# Mutating a minibinder against formamidopyrimidine-DNA glycosylase

The target, bacterial formamidopyrimidine-DNA glycosylase: MPELPDITVYVERIQAMAQGQVLQGIRLANPFLLRTAEPAPGEFIGRKLEQVFRIGKRIVLGFSDEHYAVIHLMIAGRLHWRVPKPPPVRGKTTLMSMDFSNGSLVLTEASSKRRASLHLVKGRKGLEVFDRGGVDVFSCSSEEFREAITRQNRTLKRALTDPTVVDGIGNAYSDEILHRARLSPFALTGSLGVEQIEILHAACKEVLSEWIDRLRAQSGSAFPEKVTAFHPEMAVHGKYGQPCPACGSPVQRIVYAENEANYCPTCQTGGKVLADRALSRLLKNDWPKTLDELERLRSGSLGEDGALGKGPKE

The starting minibinder: DELDREYERWLARSIRRKFRLLRQYARSGGRDVKRQIDRAEREFNRRLDEFDEEEERERRRRDDDR

Modelled complex:
Amino acid sequence: MPELPDITVYVERIQAMAQGQVLQGIRLANPFLLRTAEPAPGEFIGRKLEQVFRIGKRIVLGFSDEHYAVIHLMIAGRLHWRVPKPPPVRGKTTLMSMDFSNGSLVLTEASSKRRASLHLVKGRKGLEVFDRGGVDVFSCSSEEFREAITRQNRTLKRALTDPTVVDGIGNAYSDEILHRARLSPFALTGSLGVEQIEILHAACKEVLSEWIDRLRAQSGSAFPEKVTAFHPEMAVHGKYGQPCPACGSPVQRIVYAENEANYCPTCQTGGKVLADRALSRLLKNDWPKTLDELERLRSGSLGEDGALGKGPKE
Amino acid sequence: DELDREYERWLARSIRRKFRLLRQYARSGGRDVKRQIDRAEREFNRRLDEFDEEEERERRRRDDDR
């Protein structure tokens, strides 16, 4: 799923390639992409693209006379820039083309589940529904960050990935941030001291800005074509079973619902292997609670994850 | 060709059906209208797969005729 760093680069490249240009057409290859009845797509034709910006993980295209197109890519939605001629909008993965005077912005989705969305909005007030209220980690104060993450006593993983708490962080960058901060993904926000919260806020800013810079460098001046959550330079995300780059301990993983938490037990949990619900039911009270216990079990031909207690509230 | 024209007519009908349902949902809401939209999406995706299969069969025929 594209998160704040990926969306930032998309916004910058759309600004570079299409801002100032006139929209000549919106061609839907899948009509179910569009979620709004009014304004109609035809009302956008002939308008100049004046602004491009982000709300959370959504891309907003601001046209003249306060006409907005709001794109949410979800897990499998991707954007492409095509020149010089508008491409055909046909095939299993193509959802839409927005045709500008100098090129086309194309939306694809490689998943059989169509989750990507387009909302057409007139008036800036109509954008308020997309603001989920999470803090912007770059512009908020340490006090604002602390207030946001401690408003409810939740796991750090849940707090960071909640768009009503923190803006633009998802499954991949919450793993990377928690590793940088040396904090457990399942530590409770109410258990953190002021210093730990300041470290977490700094880790949010450092990890996100470092990844924005990496992604800028990867595409150069080109439009980003290989947007992925899986990078060789990530510390823990997508690294289950691989050595932690800081300490060499094997990265652990907990899978829950449509999410996962990847972490280094040595760096983040004091050597404790955290619970996995599916595996904890199989092992019950025999589940290892430390890295040393896990290694002893692996010597006996068992290489399993930690056990999760009762599921956290959403 | 004839397959392309059939696809374009079908896509145009699908767009009109979707906008009709979408306007009905925006006006009144309701789980029944939402289910009709979800059903229409599944039907659209099934028909799209059928067009892809027919297009592949036509491509094989042309290759065999060379």
């Amino acid at each position: 799923m594209p998160e704040l760093p990926d969306i930032t680069v998309y916004v910058e490249r759309i600004q570079a390639m299409a801002q100032g240009q006139v929209l000549q057409g919106i061609r839907l290859a899948n009509p179910f992409l569009l979620r709004t009845a009014e304004p109609a797509p035809g009302e956008f034709i002939g308008r100049k693209l004046e602004q491009v910006f982000r709300i959370g993980k959504r891309i907003v295209l601001g046209f003249s006379d306060e006409h907005y197109a709001v794109i949410h890519l979800m897990i499998a939605g991707r954007l492409h820039w095509r020149v010089p001629k508008p491409p055909p909008v046909r095939g299993k993965t193509t959802l839409m083309s927005m045709d500008f005077s100098n090129g086309s912005l194309v939306l694809t989705e490689a998943s059989s589940k169509r989750r990507a969305s387009l909302h057409l909005v007139k008036g800036r007030k109509g954008l308020e529904v997309f603001d989920r209220g999470g803090v912007d980690v770059f512009s908020c104060s340490s006090e604002e960050f602390r207030e946001a993450i401690t408003r409810q006593n939740r796991t750090l993983k849940r707090a960071l990935t909640d768009p009503t708490v923190v803006d633009g962080i998802g499954n991949a960058y919450s793993d990377e941030i928690l590793h940088r901060a040396r904090l457990s993904p399942f530590a409770l926000t109410g258990s953190l001291g002021v210093e730990q919260i300041e470290i977490l806020h700094a880790a949010c800013k450092e990890v996100l800005s470092e990844w924005i810079d990496r992604l800028r460098a990867q595409s150069g001046s080109a439009f980003p074509e290989k947007v992925t959550a899986f990078h060789p330079e990530m510390a823990v995300h997508g690294k289950y079973g691989q050595p932690c780059p800081a300490c060499g301990s094997p990265v652990q993983r907990i899978v829950y619902a449509e999410n996962e938490a990847n972490y280094c037990p040595t760096c983040q949990t004091g050597g404790k292997v955290l619970a996995d619900r599916a595996l904890s039911r199989l092992l019950k009270n025999d589940w290892p609670k430390t890295l040393d216990e896990l290694e002893r079990l692996r010597s006996g031909s068992l290489g399993e994850d930690g056990a999760l207690g009762k599921g956290p509230k959403e | 060709d004839e397959l392309d024209r059939e696809y374009e007519r079908w896509l145009a009908r699908s767009i009109r059906r979707k906008f009709r349902l979408l306007r009905q949902y925006a006006r009144s809401g309701g789980r029944d209208v939402k289910r009709q939209i979800d059903r229409a999406e599944r039907e659209f995706n099934r028909r799209l797969d059928e067009f892809d299969e027919e297009e592949e069969r036509e491509r094989r025929r042309r290759d065999d005729d060379r």

Every structure and binding outcome here was predicted by computation, and none was measured.

## D4M

Compared with the starting design, our first incumbent, the binder carrying D4M showed a large loss of predicted affinity. D4, on the binder's first helix, had formed a salt bridge with target R90. Methionine has no charge to offer arginine, which may be why the mutant could not be placed confidently on the target.

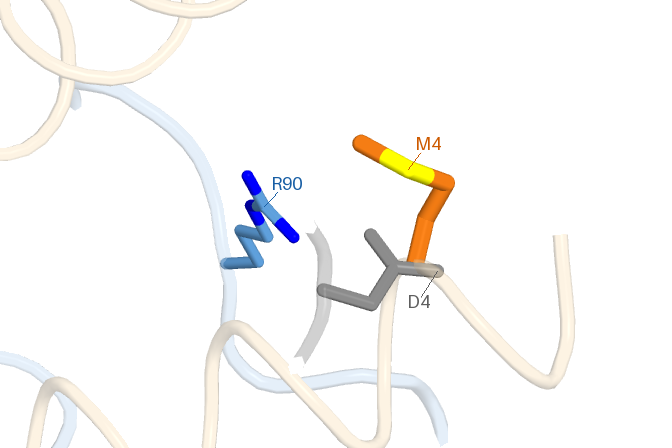
D4M laid onto the earlier design's pose near target R90, with the old side chain gray, the new one orange and the target blue. Throughout, dashed lines are the polar contacts of just the one model drawn; the text goes by what most predictions agree on, which may be fewer bonds.

## I15V

The binding outlook for I15V was likely negative, according to the prediction. Binder I15, also on the first helix, had rested against target P31. Valine keeps the branched shape but is a carbon smaller, and no reliable pose emerged. The starting design may have had little contact to spare.

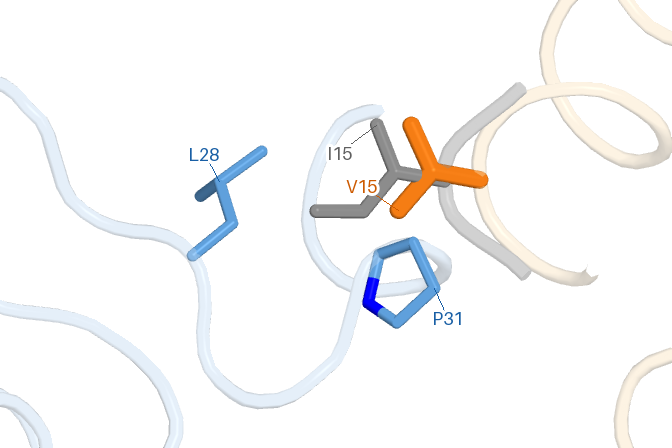
I15V with target L28 and P31.

## I15M

In the I15M mutant, the modelled interaction was weakened. A longer, flexible side chain replaced the isoleucine against target P31, and the binder's placement again became uncertain. Being hydrophobic was apparently not enough here, so I15 stayed.

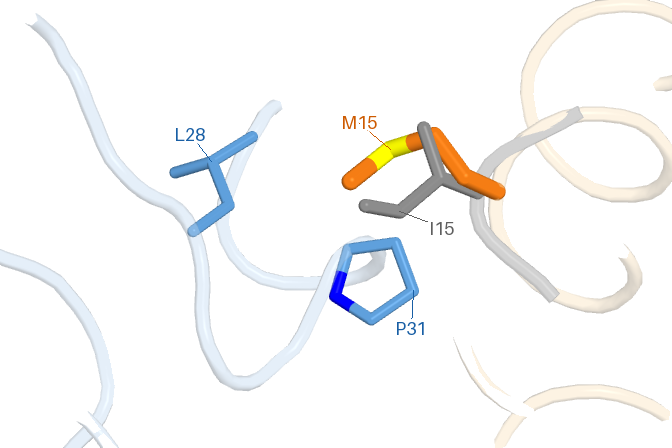
I15M with target L28 and P31.

## E41A

Relative to the incumbent, E41A was predicted to bind far worse. E41, on the binder's second helix, had leaned on target F32, and the mutant found no convincing pose. Glutamate has a nonpolar stem that can lie against an aromatic ring, and alanine was plausibly too short to replace it.

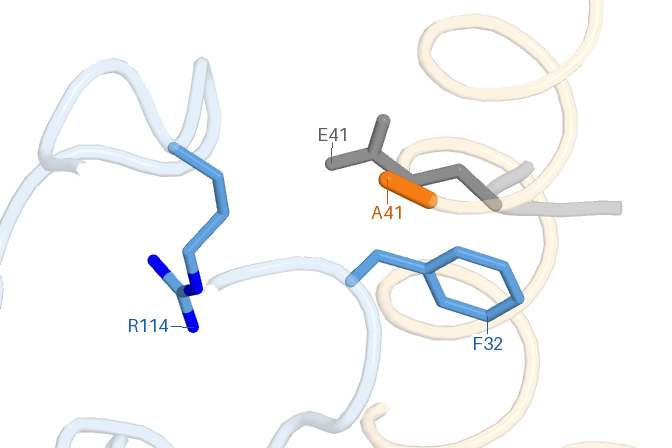
E41A with target F32 and R114.

## F51W

Compared with the incumbent, the binder carrying F51W gained predicted affinity. F51, on the binder's second helix, had only grazed target R90, and tryptophan made no consistent target contact. Elsewhere, binder F19 picked up a contact with target L28. The larger ring may have helped indirectly, though its own contacts don't explain the gain. F51W became the incumbent.

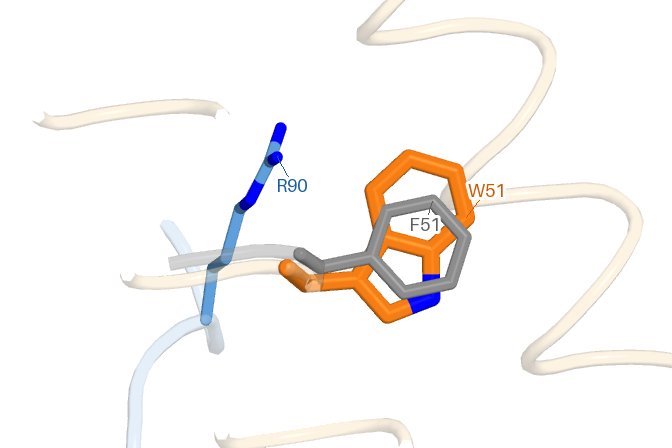
F51W with target R90.

## D4E

The computed binding outlook for D4E was strongly negative. Binder D4 had paired with target R90, and although glutamate kept the negative charge, the mutant had no dependable pose. Its extra carbon may have spoiled the salt bridge's geometry in this design.

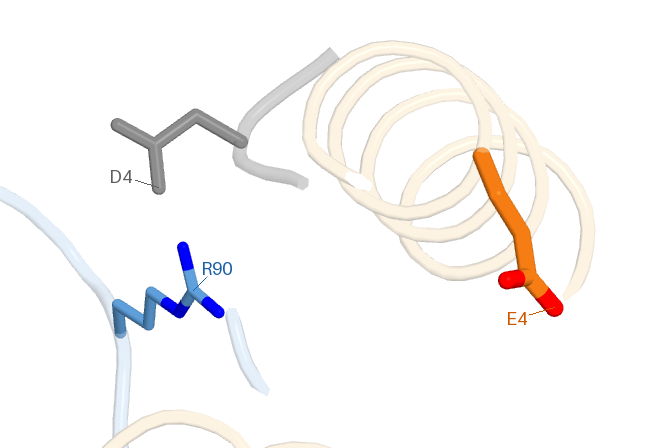
D4E laid onto the earlier design's pose, with target R90.

## Y7R

In the Y7R mutant, the predicted interaction was greatly weakened. Y7, on the binder's first helix, had lain against target R90, and with arginine there the pose became uncertain. Aromatic rings make good partners for arginine, whereas a second positive charge probably repelled it.

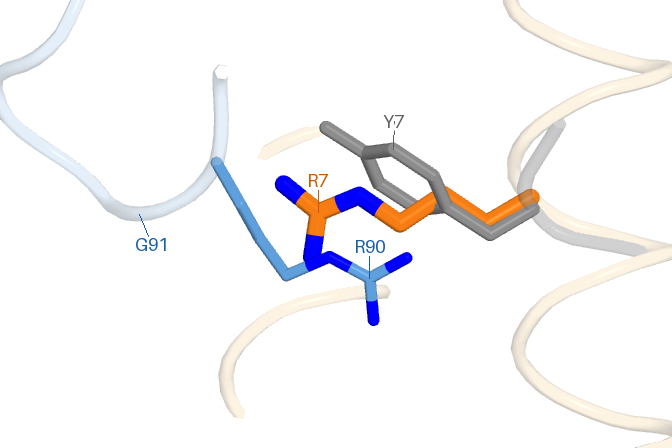
Y7R with target R90 and G91.

## F19M

Relative to the incumbent, F19M was expected to bind better. F19, on the binder's first helix, had touched target L28, L34 and P41, while methionine kept only L34. A flexible chain may have fitted this nonpolar patch more comfortably than a rigid ring, despite touching less of it. The incumbent became F19M/F51W.

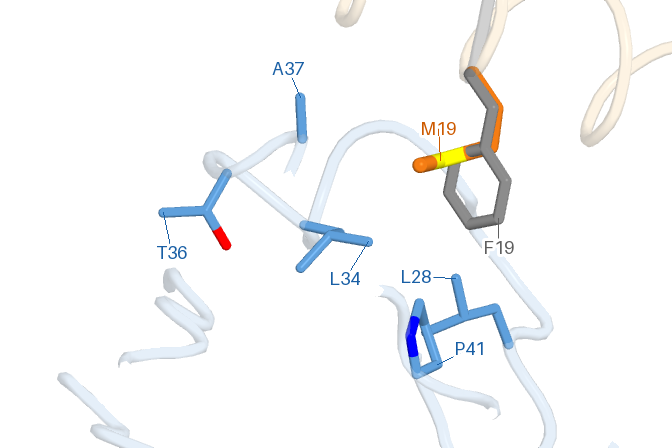
F19M with target L28, L34, T36, A37 and P41.

## K18H

Compared with the incumbent, the binder carrying K18H showed a large gain in predicted affinity. Like lysine before it, this first-helix histidine hydrogen-bonded to the backbone of target P31 and L34 and nestled against P31 and F32. The new contacts came nearby: binder L11 reached target P31, binder M19 reached target A37, and binder L22 reached target L34.

Histidine is shorter than lysine and usually neutral, so it may have satisfied the backbone without burying a charge, letting the helix settle closer. The incumbent became K18H/F19M/F51W.

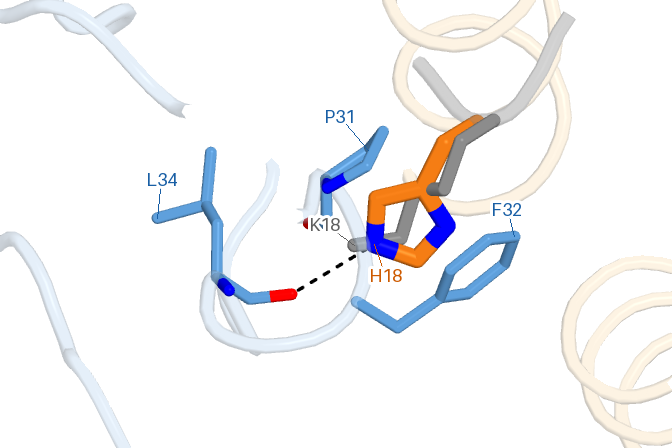
K18H with target P31, F32 and L34.

## S14A

The modelled binding outlook for S14A was likely neutral. Serine and alanine both just brushed target P31 from the binder's first helix, suggesting that the hydroxyl contributed little. The mutation was not kept.

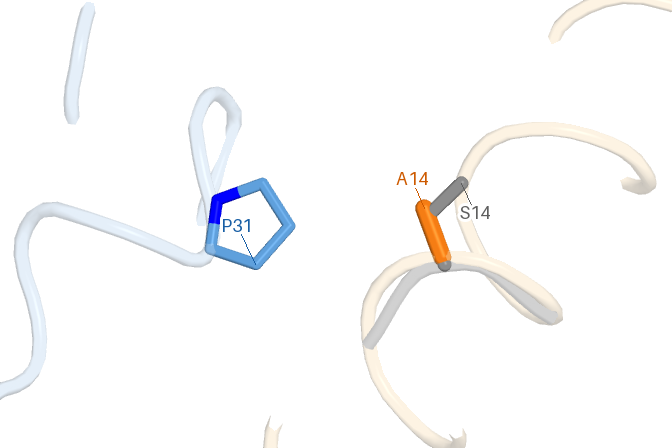
S14A with target P31.

## D49P

In the D49P mutant, the computed interaction was much weaker. D49, on the binder's second helix, had formed a salt bridge with target K92, whereas proline found no lasting partner. The pose shifted, binder M19 and R23 let go of target A37, and binder I37 lost target F32. Proline both removes the charge and disrupts helical hydrogen bonding, which could explain why the damage spread so far.

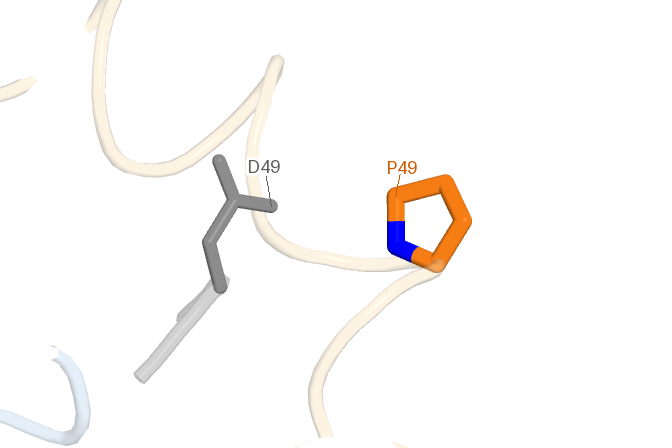
D49P with the old binder laid onto the new pose, and no target residue close enough to draw.

## A40D

Relative to the incumbent, A40D was predicted to bind about the same. Both alanine and aspartate sat against target F32 from the binder's second helix. Perhaps the position was exposed enough for the charge to stay in water. A40 remained.

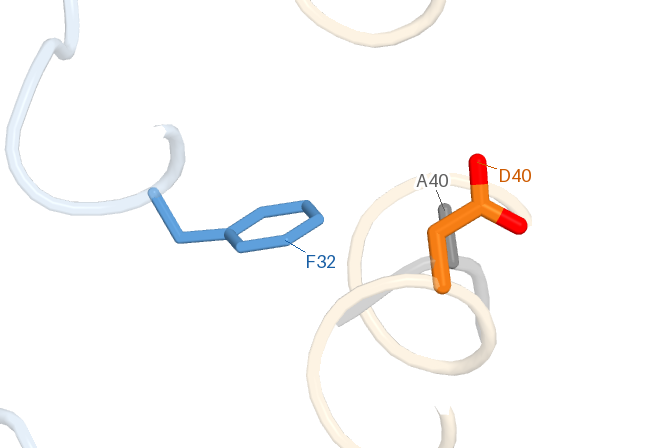
A40D with target F32.

## D52M

Compared with the incumbent, the binder carrying D52M showed essentially no change in predicted affinity. D52, on the binder's second helix, had rested on target K92, and methionine touched both K92 and G91. The added contact may have offset the loss of a negative charge near lysine. The incumbent stood.

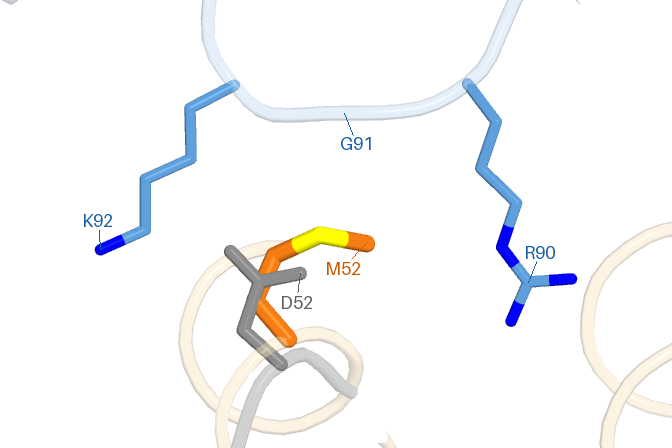
D52M with target R90, G91 and K92.

## D4E, revisited

On this incumbent, the predicted binding outlook for D4E was likely neutral. Binder D4's salt bridge with target R90 gave way to a glancing touch, and the mutation was not adopted. The same swap had been very costly before F19M and K18H, so those mutations together may have made the binder less reliant on that bridge.

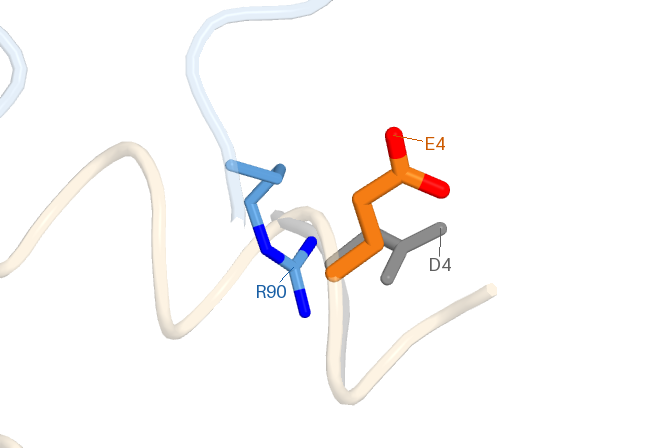
D4E with target R90.

## E8D

In the E8D mutant, the modelled interaction was preserved. Neither acid made regular contact with the target from this spot on the binder's first helix, so shortening the side chain probably had little to disturb. E8 stayed.

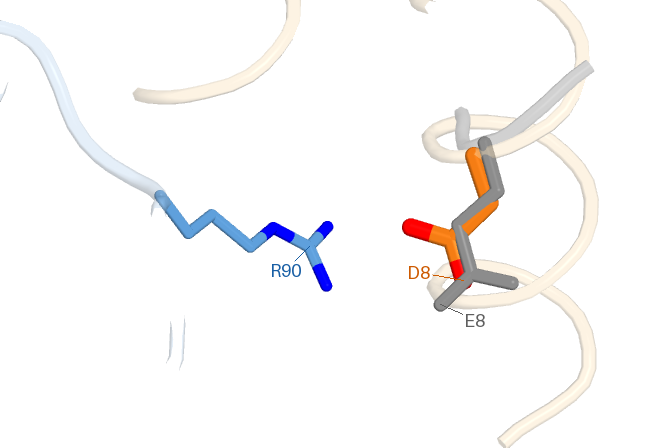
E8D with target R90.

## I15V, revisited

Relative to the incumbent, I15V was expected to bind about equally well. Valine kept the contact that binder I15 had made with target P31. Since the same mutation had hurt the starting design, a better-anchored interface seemingly tolerated the smaller side chain. The incumbent was unchanged.

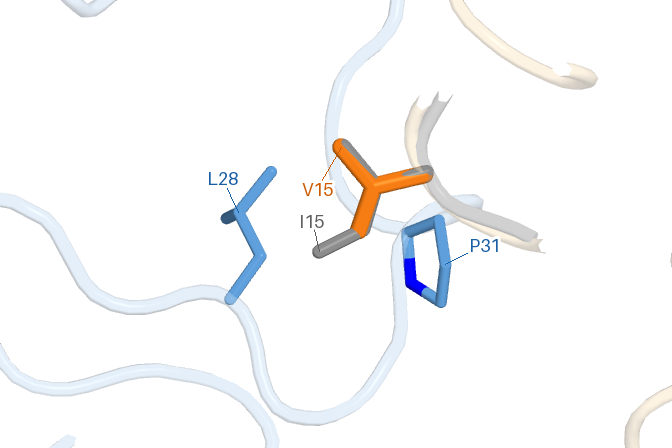
I15V with target L28 and P31.

## D52E

Compared with the incumbent, the binder carrying D52E showed no real change in computed affinity. Glutamate kept binder D52's contact with target K92 and added a salt bridge to it. Exposed ion pairs compete with water, which may be why this one brought no clear benefit. D52 was retained.

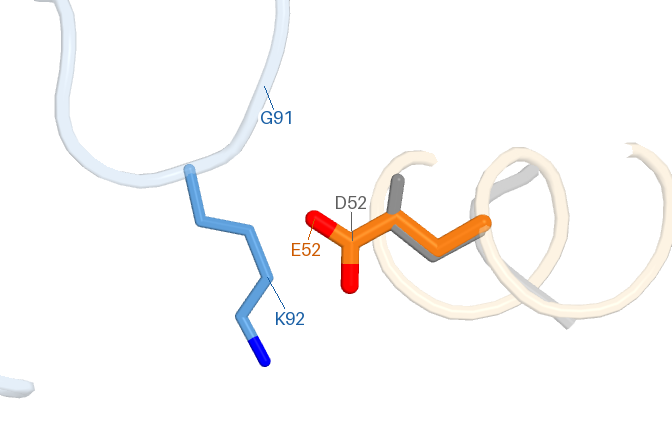
D52E with target G91 and K92.

## The final design: K18H/F19M/F51W

The best design overall carried K18H/F19M/F51W and was predicted to bind far better than the start, with a confidently modelled interface.

Its sequence: DELDREYERWLARSIRRHMRLLRQYARSGGRDVKRQIDRAEREFNRRLDEWDEEEERERRRRDDDR

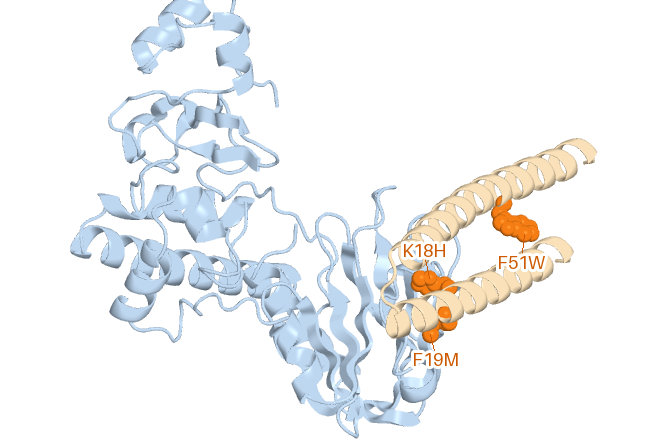
The whole final complex, with the target pale blue, the binder pale orange and the K18H/F19M/F51W side chains as orange spheres.

## What this target wants from a binder

The predictions favored an interface centered on target P31, F32 and L34. At binder position 18, histidine did far better than lysine while hydrogen-bonding to the same stretch of target backbone. Around it, the binder's nonpolar L11, I15, M19 and L22 covered target residues from A29 to A37, with flexible methionine preferred to phenylalanine at 19. From the second helix, binder I37, A40, E41 and F44 surrounded target F32. Tryptophan was favored at binder position 51, apparently for an indirect effect.

The target's basic loop was met by acidic and aromatic side chains: binder D4 and Y7 at target R90, and binder D49 at target K92. Binder positions 8, 14, 40 and 52 tolerated the substitutions tried but gained nothing clear from them.

The predictions argued against proline at binder position 49, arginine at 7, uncharged methionine at 4, methionine at 15 and trimming E41 to alanine. Each of those warnings came from a single background, however. D4E and I15V both lowered predicted binding in earlier designs and were neutral in the final one, so what a position needed depended on the rest of the binder.